The target is an RCK N-terminal domain-containing protein from Bacillaceae.

Target sequence: MTLPQTEDAILVCIPNEEVLLRVQSHLSDSHSCCLVSSDPQVIRALKSRGHQRVVEFGLKDEYLILQGRFMKVIVFESEIAETCTLLKVIRNSTCAPIIVAATVHGYPMRLYCTYGAKYVVYSKSSNISCLLS

Starting binder sequence: MSKEEEKEAEELLKFVIQALIEAFAKGGNIEEIKEAAKELLKASGYYVEVTEEEEDGDRYLFIYIYDKKDLQ

Predicted structure:
Amino acid sequence: MTLPQTEDAILVCIPNEEVLLRVQSHLSDSHSCCLVSSDPQVIRALKSRGHQRVVEFGLKDEYLILQGRFMKVIVFESEIAETCTLLKVIRNSTCAPIIVAATVHGYPMRLYCTYGAKYVVYSKSSNISCLLS
Amino acid sequence: MSKEEEKEAEELLKFVIQALIEAFAKGGNIEEIKEAAKELLKASGYYVEVTEEEEDGDRYLFIYIYDKKDLQ
């Protein structure tokens, strides 16, 4: 019952419905998975599926208001300018290492590091959801 | 490939990518782990390239995953 519960949660940024469709079957319902998006349709879909920690934010926000400690952040790539904007907001919101899950061939992955990513994992296929552990 | 085999391959991919990131975060030389990961994932149908970058004392890890059918 009283096992140590240092909740090292995962923060997952889902930028749009296309990404949501690819990864939704791998998303955890637990309090250990905090799901964030700037897309109101993604937010509605996540809440309707019963996810417990869903946070909406605006791309013009300086930061997210987040509770708890995170062991890592996973940001799924969308358009390059949007992804960089999301990275800036998230960088200001947590000290956790940021992993970009990249799917677009030819985007300058080093640019994501300038905006705060520590890791970039590229996959053309739906296998990119492997980052959701 | 069956759904069970696909699931096993995806679980292996997840495990190996996590192990690479954890080894990198510890700051040591990861060349042996990189080569082991590439060989292990190749058997499951993945071609993986791993590169490290350094800028101003900061280290970054880039992992490229290609499915066998994506390389046609």

All structures and binding outcomes here are computed predictions rather than measurements.

## Trial 1: positions 51 and 62

The binder changes from T to E at position 51 and F to Y at position 62. T51 has no consistent target contact, while F62 sits against the target's M109, R110, C113 and V120.

The pair is predicted to be neutral, so the starting design remains the current lead. Y62 keeps the same neighbors, and binder Y64 and Y66 reach target H105. E51 forms a salt bridge with target R110, but binder E55 loses its own, so one charge pair may simply replace another.

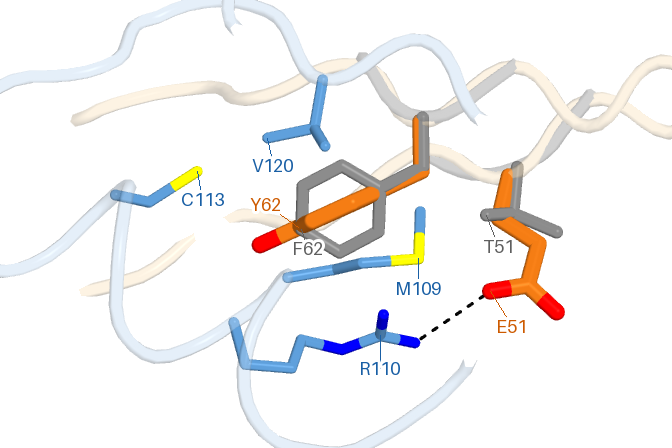
F62Y and T51E beside target M109, R110, C113 and V120, with old side chains gray, new ones orange and target residues blue. Dashes in these pictures mark polar contacts in a single prediction; the text counts only contacts that most of the models share.

## Trial 2: positions 61 and 66

The substitutions are L to D at position 61 and Y to D at position 66, both in the binder's second strand. L61 touches target Y119 and makes backbone hydrogen bonds with K118 and V120. Y66 rests on target Y122.

This variant is far inferior by the score, and no reliable complex emerges. Aspartate favors strands poorly and is costly to shield from water, so either substitution could disrupt the pairing between binder and target strands.

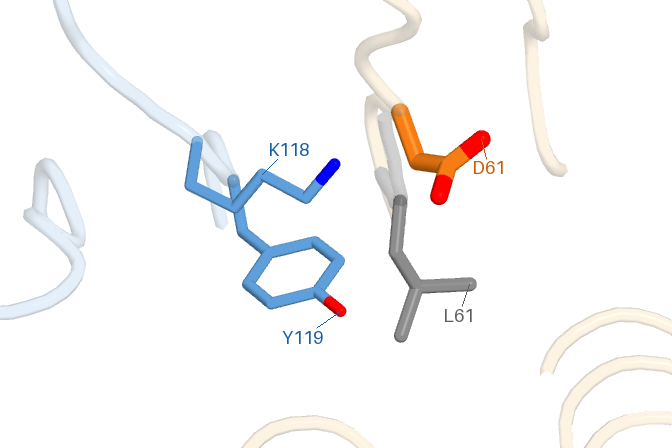
L61D with target K118 and Y119.

## Trial 3: positions 10 and 14

The binder's first helix gets E to I at position 10 and K to G at position 14. E10 makes no lasting contact, and K14 lies against target C130 and S133.

The design is predicted to bind more tightly and becomes the current lead. I10 now covers target C130, G14 only grazes it, and binder I21 gains target I99. A nonpolar side chain suits cysteine, and removing the lysine may let the helix settle closer, though their contributions cannot be separated.

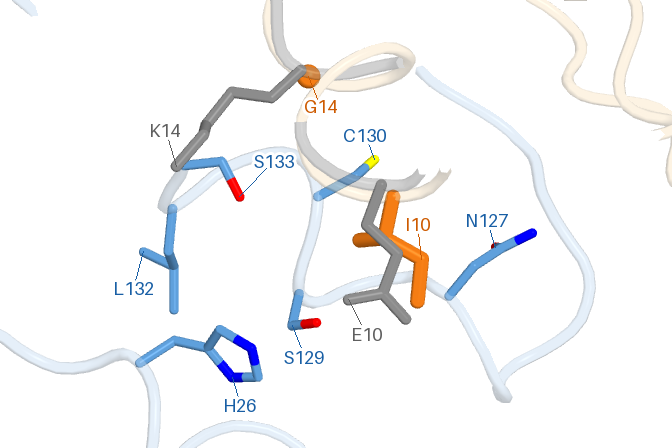
K14G and E10I near target N127, S129, C130 and S133.

## Trial 4: positions 18 and 24

Next come Q to A at position 18 and F to Y at position 24. In the binder's helix, Q18 hydrogen-bonds to target K72 and F24 leans on target Y119.

The score hardly moves, and neither substitution is kept. A18 loses the hydrogen bond, Y24 keeps the aromatic contact, and binder D70 leaves target K124. The bond to K72 seems dispensable, perhaps because water can replace it.

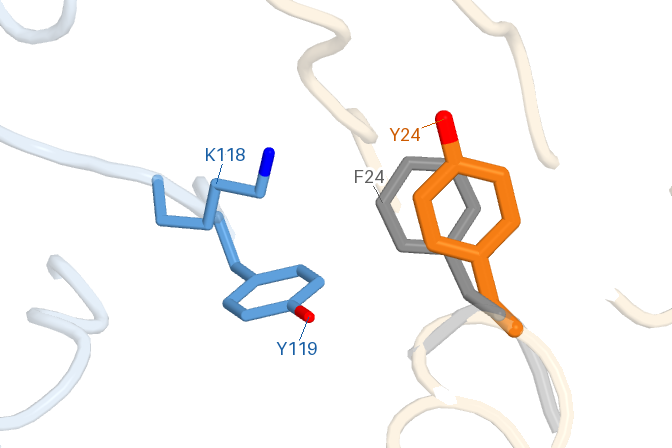
F24Y beside target K118 and Y119.

## Trial 5: positions 63 and 64

This trial combines I to Y at position 63 with Y to F at position 64. Binder I63 touches target V121 and pairs its backbone with V120 and Y122. Binder Y64 contacts target M109 and Y122.

The combination is predicted to be strongly deleterious, leaving the binder's placement uncertain. Position 64 loses only a hydroxyl, so the likelier cause is a large ring crowding position 63 in the middle of the paired strand.

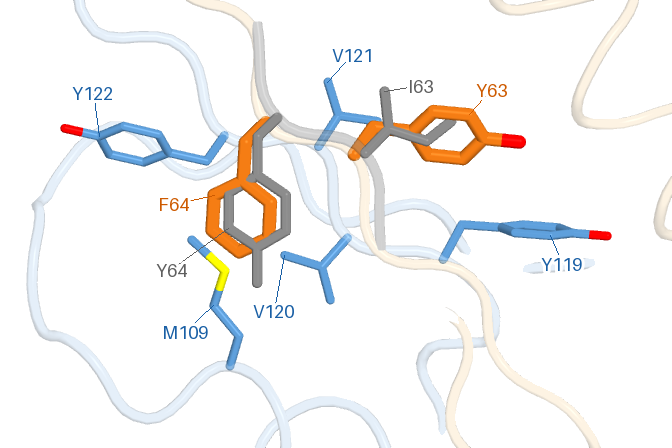
I63Y and Y64F with target M109 and Y119 through Y122.

## Trial 6: positions 14 and 21

The helix takes G to L at position 14 and I to Y at position 21. Binder G14 just brushes target C130, while I21 nestles against target I99 and Y119.

Binding is predicted to be much weaker, with no dependable binding geometry. Both substitutions add bulk on the target-facing side, and either might push the helix away.

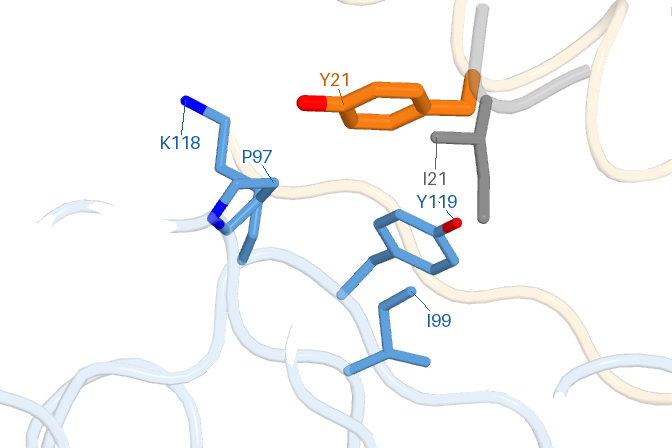
I21Y near target P97, I99, K118 and Y119.

## Trial 7: positions 61 and 64

Here the binder changes from L to F at position 61 and Y to R at position 64. L61 touches target Y119 and bonds to the neighboring backbone, and Y64 spans target M109 and Y122.

The result is far inferior to the current lead by the score. F61 retains the leucine's contacts, but R64 keeps only Y122. Binder I17 gains target V121 as I65 loses it, and binder Y60 leaves target K118. Arginine probably suits the nonpolar M109 patch poorly, although the larger F61 may also disturb the fit.

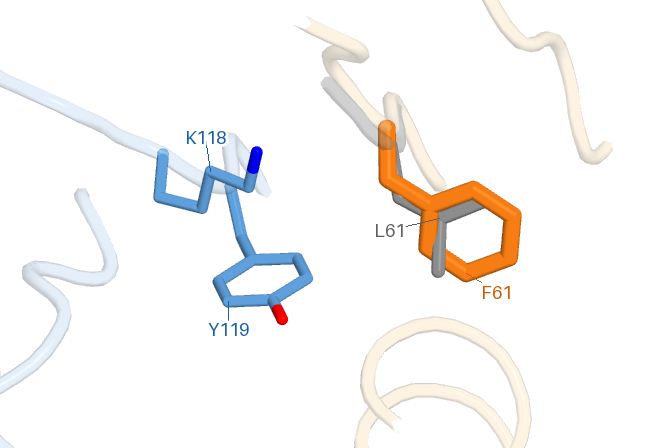
L61F beside target K118 and Y119.

## Trial 8: positions 46 and 65

The substitutions are Y to N at position 46 and I to Y at position 65. Y46, in the binder's first strand, touches target N127. I65 contacts target V121 and S123 and pairs with the Y122 backbone.

This design is predicted to bind much more weakly. N46 makes no regular contact. Y65 keeps the backbone pairing and S123 and hydrogen-bonds to N127, but gives up V121, which binder I17 now touches. The new polar bond apparently cannot make up for the altered packing.

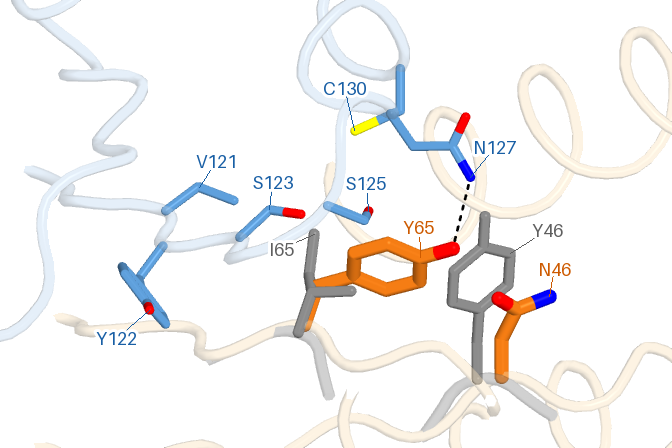
I65Y and Y46N with target V121, Y122, S123 and N127.

## Trial 9: positions 60 and 62

The second strand gets Y to H at position 60 and F to Y at position 62. Binder Y60 lies against target C113 and K118, and F62 against M109, R110, C113 and V120.

The predicted effect is neutral, and the current lead stands. H60 keeps C113 and trades the K118 contact for a hydrogen bond to the target's A117 backbone, while binder D70 loses target K124. Y62 again preserves its contacts, suggesting that this site tolerates either ring.

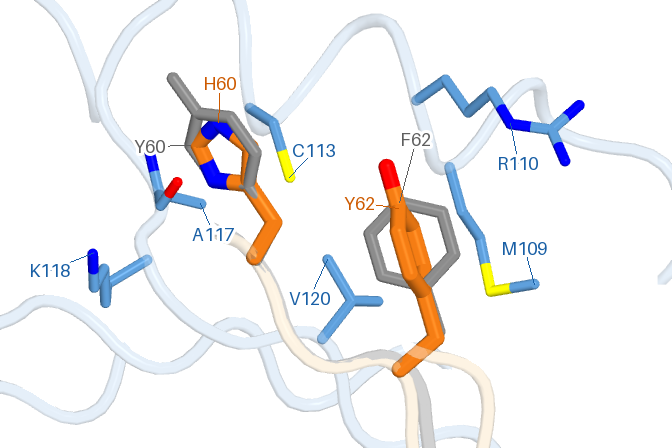
F62Y and Y60H among target M109, R110, C113, A117, K118 and V120.

## Trial 10: positions 21 and 59

This trial pairs I to W at position 21 with R to D at position 59. Binder I21 contacts target I99 and Y119, and R59 makes a backbone hydrogen bond with target K118.

The score falls sharply. W21 keeps both neighbors and adds target L131, and binder Y64 reaches target H105. However, D59 only skims K118, and binder Q18 loses its bond to target K72. Tryptophan may displace the helix, or aspartate may loosen the start of the strand.

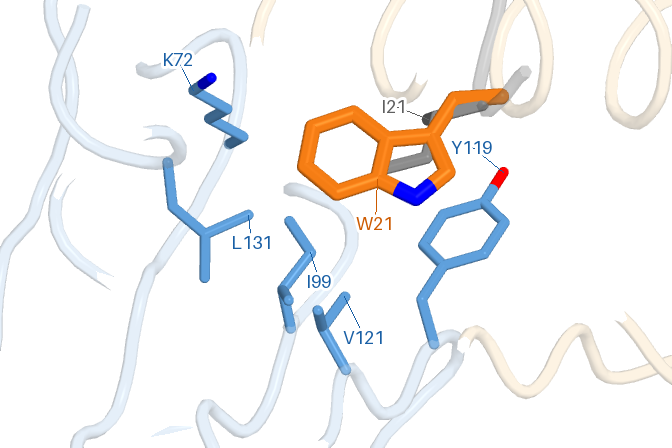
W21 from I21W among target K72, I99, Y119, V121 and L131.

## Trial 11: positions 18 and 55

The binder changes from Q to R at position 18 and E to D at position 55. Q18 hydrogen-bonds to target K72, and E55 forms a salt bridge with target R110.

Predicted binding is essentially unchanged, so neither is adopted. R18 bonds to the target's S133 backbone instead, and D55 preserves the salt bridge despite being shorter. Position 18 again looks permissive.

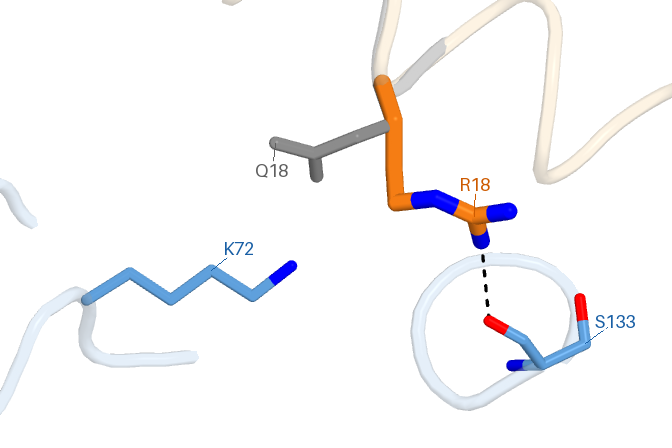
Q18R with target K72 and S133.

## Trial 12: positions 46 and 63

The substitutions are Y to F at position 46 and I to Y at position 63. Binder Y46 touches target N127, while I63 sits on target V121 within the backbone pairing.

The pair is predicted to be highly deleterious, and no convincing complex forms. Y63 has now given this outcome alongside two different conservative substitutions, which strengthens the suspicion that its ring does not fit.

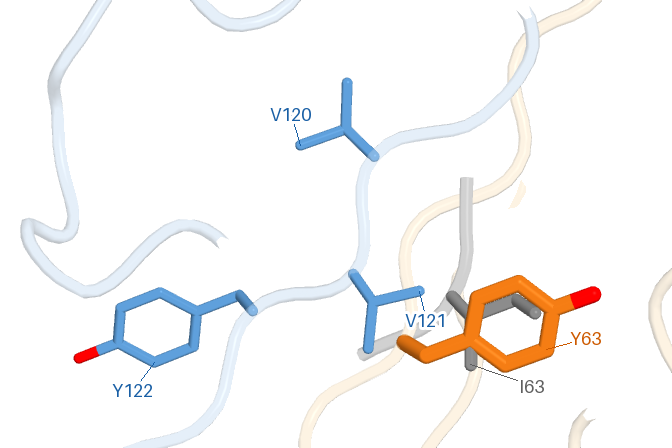
I63Y against target V120, V121 and Y122.

## Trial 13: positions 60 and 64

Two earlier substitutions are combined: Y to H at position 60 and Y to F at position 64. Binder Y60 contacts target C113 and K118, and Y64 contacts target M109 and Y122.

This variant is superior by the score and becomes the current lead. H60 again touches C113 and bonds to the A117 backbone. F64 keeps both neighbors, and may sit more comfortably by methionine without a hydroxyl. Since H60 was part of a neutral pair in trial 9, F64 is a plausible contributor, though it is not tested alone.

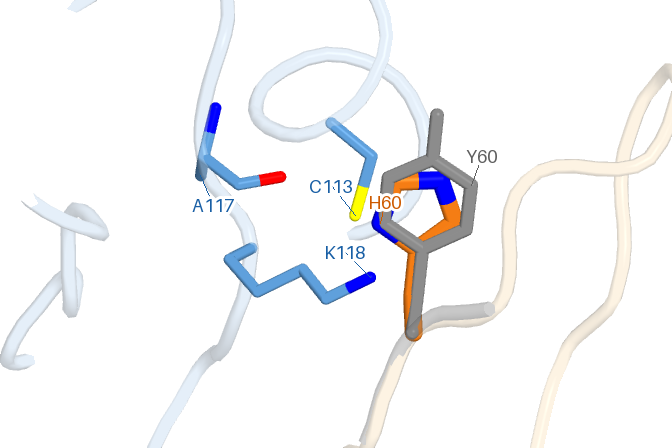
Y60H beside target C113, A117 and K118.

## Trial 14: positions 46 and 64

Next are Y to R at position 46 and F back to Y at position 64. Binder Y46 now only grazes target N127, and F64 touches target M109 and Y122.

The design is predicted to bind more weakly. R46 hydrogen-bonds to N127, but Y64 loses M109, and target V121 passes from binder I65 to I17. This fits a preference for phenylalanine at 64, although R46 may share responsibility.

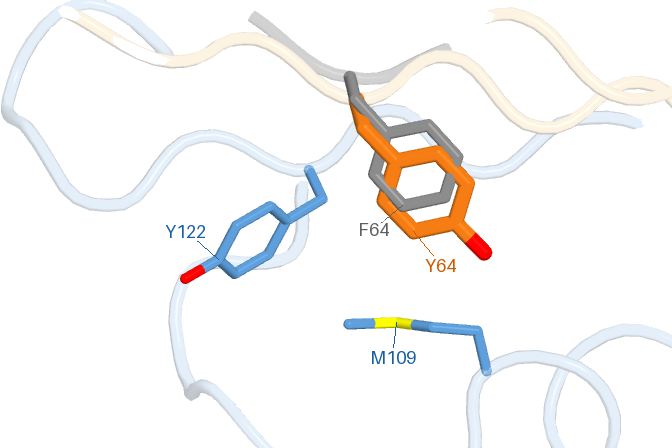
F64Y with target M109 and Y122.

## Trial 15: positions 21 and 64

The binder takes I to V at position 21 and F to W at position 64. I21 reaches target I99 and Y119, while F64 lies against target M109 and Y122.

By the score, this is inferior to the current lead. V21 keeps Y119 but loses I99, probably because it is shorter. W64 retains both neighbors, so the contacts do not reveal whether its bulk also costs something.

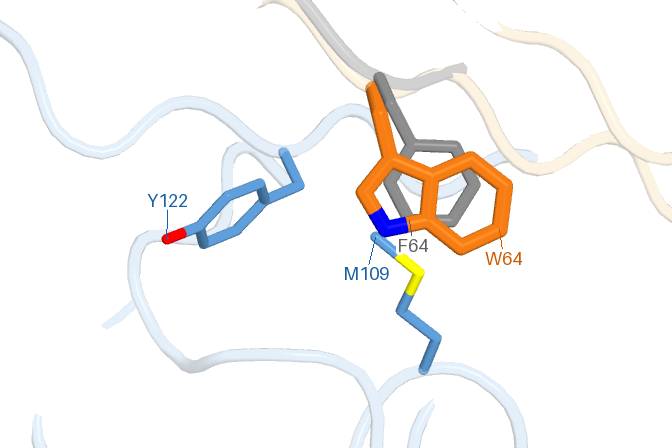
F64W beside target M109 and Y122.

## Trial 16: positions 17 and 64

This trial makes I to F at position 17 and F to I at position 64. Binder I17 touches target L131, and F64 contacts target M109 and Y122.

Much weaker binding is predicted. F17 extends to target I99 and V121 as well as L131, yet I64 and binder F62 both lose M109. Isoleucine may be too short to cover that patch, or F17 may wedge the surfaces apart.

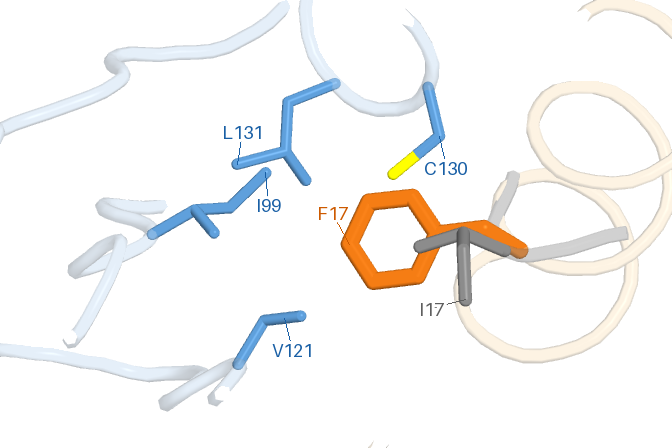
I17F among target I99, V121, C130 and L131.

## Trial 17: positions 11 and 55

The substitutions are E to R at position 11 and E to L at position 55. In the current lead, binder E11 brushes target S133, and E55 has only marginal contact with target T114.

The pair is predicted to be beneficial and is carried forward. R11 remains peripheral, while L55 settles against target C113. Binder H60 gains a hydrogen bond to the target's K118 backbone as L61 loses one. Nonpolar cover for C113 is a likely reason, though removing two negative charges and adding a positive one could also matter.

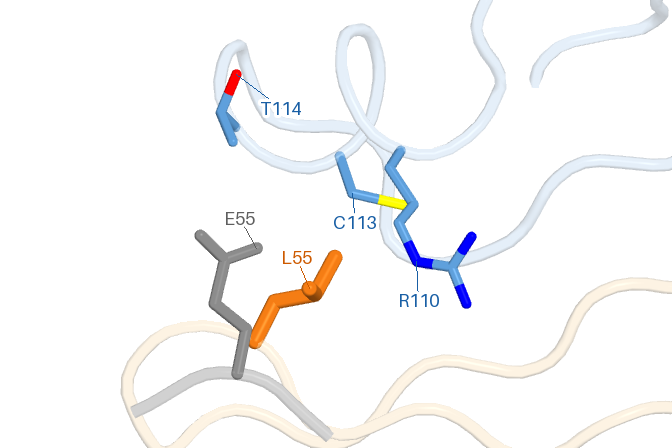
E55L near target R110, C113 and T114.

## What this target wants

The best design carries the substitutions from trials 3, 13 and 17, and is far superior to the start by the score, with a confidently predicted interface.

Final binder sequence: MSKEEEKEAIRLLGFVIQALIEAFAKGGNIEEIKEAAKELLKASGYYVEVTEEELDGDRHLFIFIYDKKDLQ

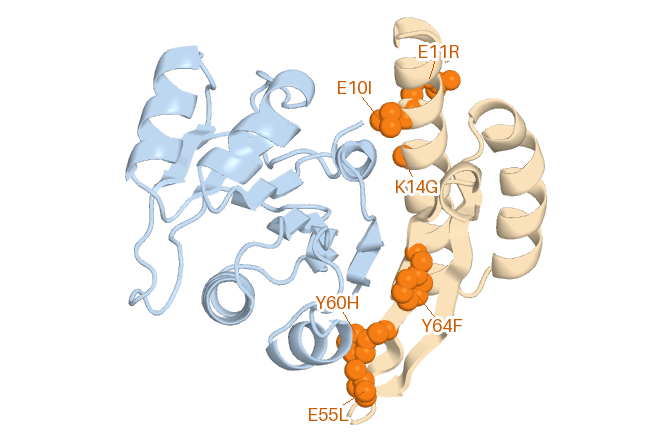
The final complex, with the target pale blue, the binder pale orange and side chains differing from the start as orange spheres.

The predictions favor a binder strand paired with the target's backbone from K118 to Y122. On one face, they favor aliphatic L61, I63 and I65 against target Y119 and V121. On the other, they favor aromatic F62 and F64 over target M109, with L55 and H60 at target C113. H60 also bonds to the target backbone, and binder E53 pairs with target R110.

Along the binder's helix, the favored pattern is nonpolar and moderately sized: I10 and L13 at target C130, I17 at L131, and I21 at I99 and Y119, with glycine at 14. Binder position 18 appears flexible, and 24 and 62 accept F or Y.

Because substitutions came in pairs, the warnings are inferences. The predictions disfavor large rings at binder positions 17, 21, 61, 63 and 65, aspartate in the paired strand, and losing contact with target M109. An extra hydrogen bond does not appear to compensate for disturbed nonpolar packing.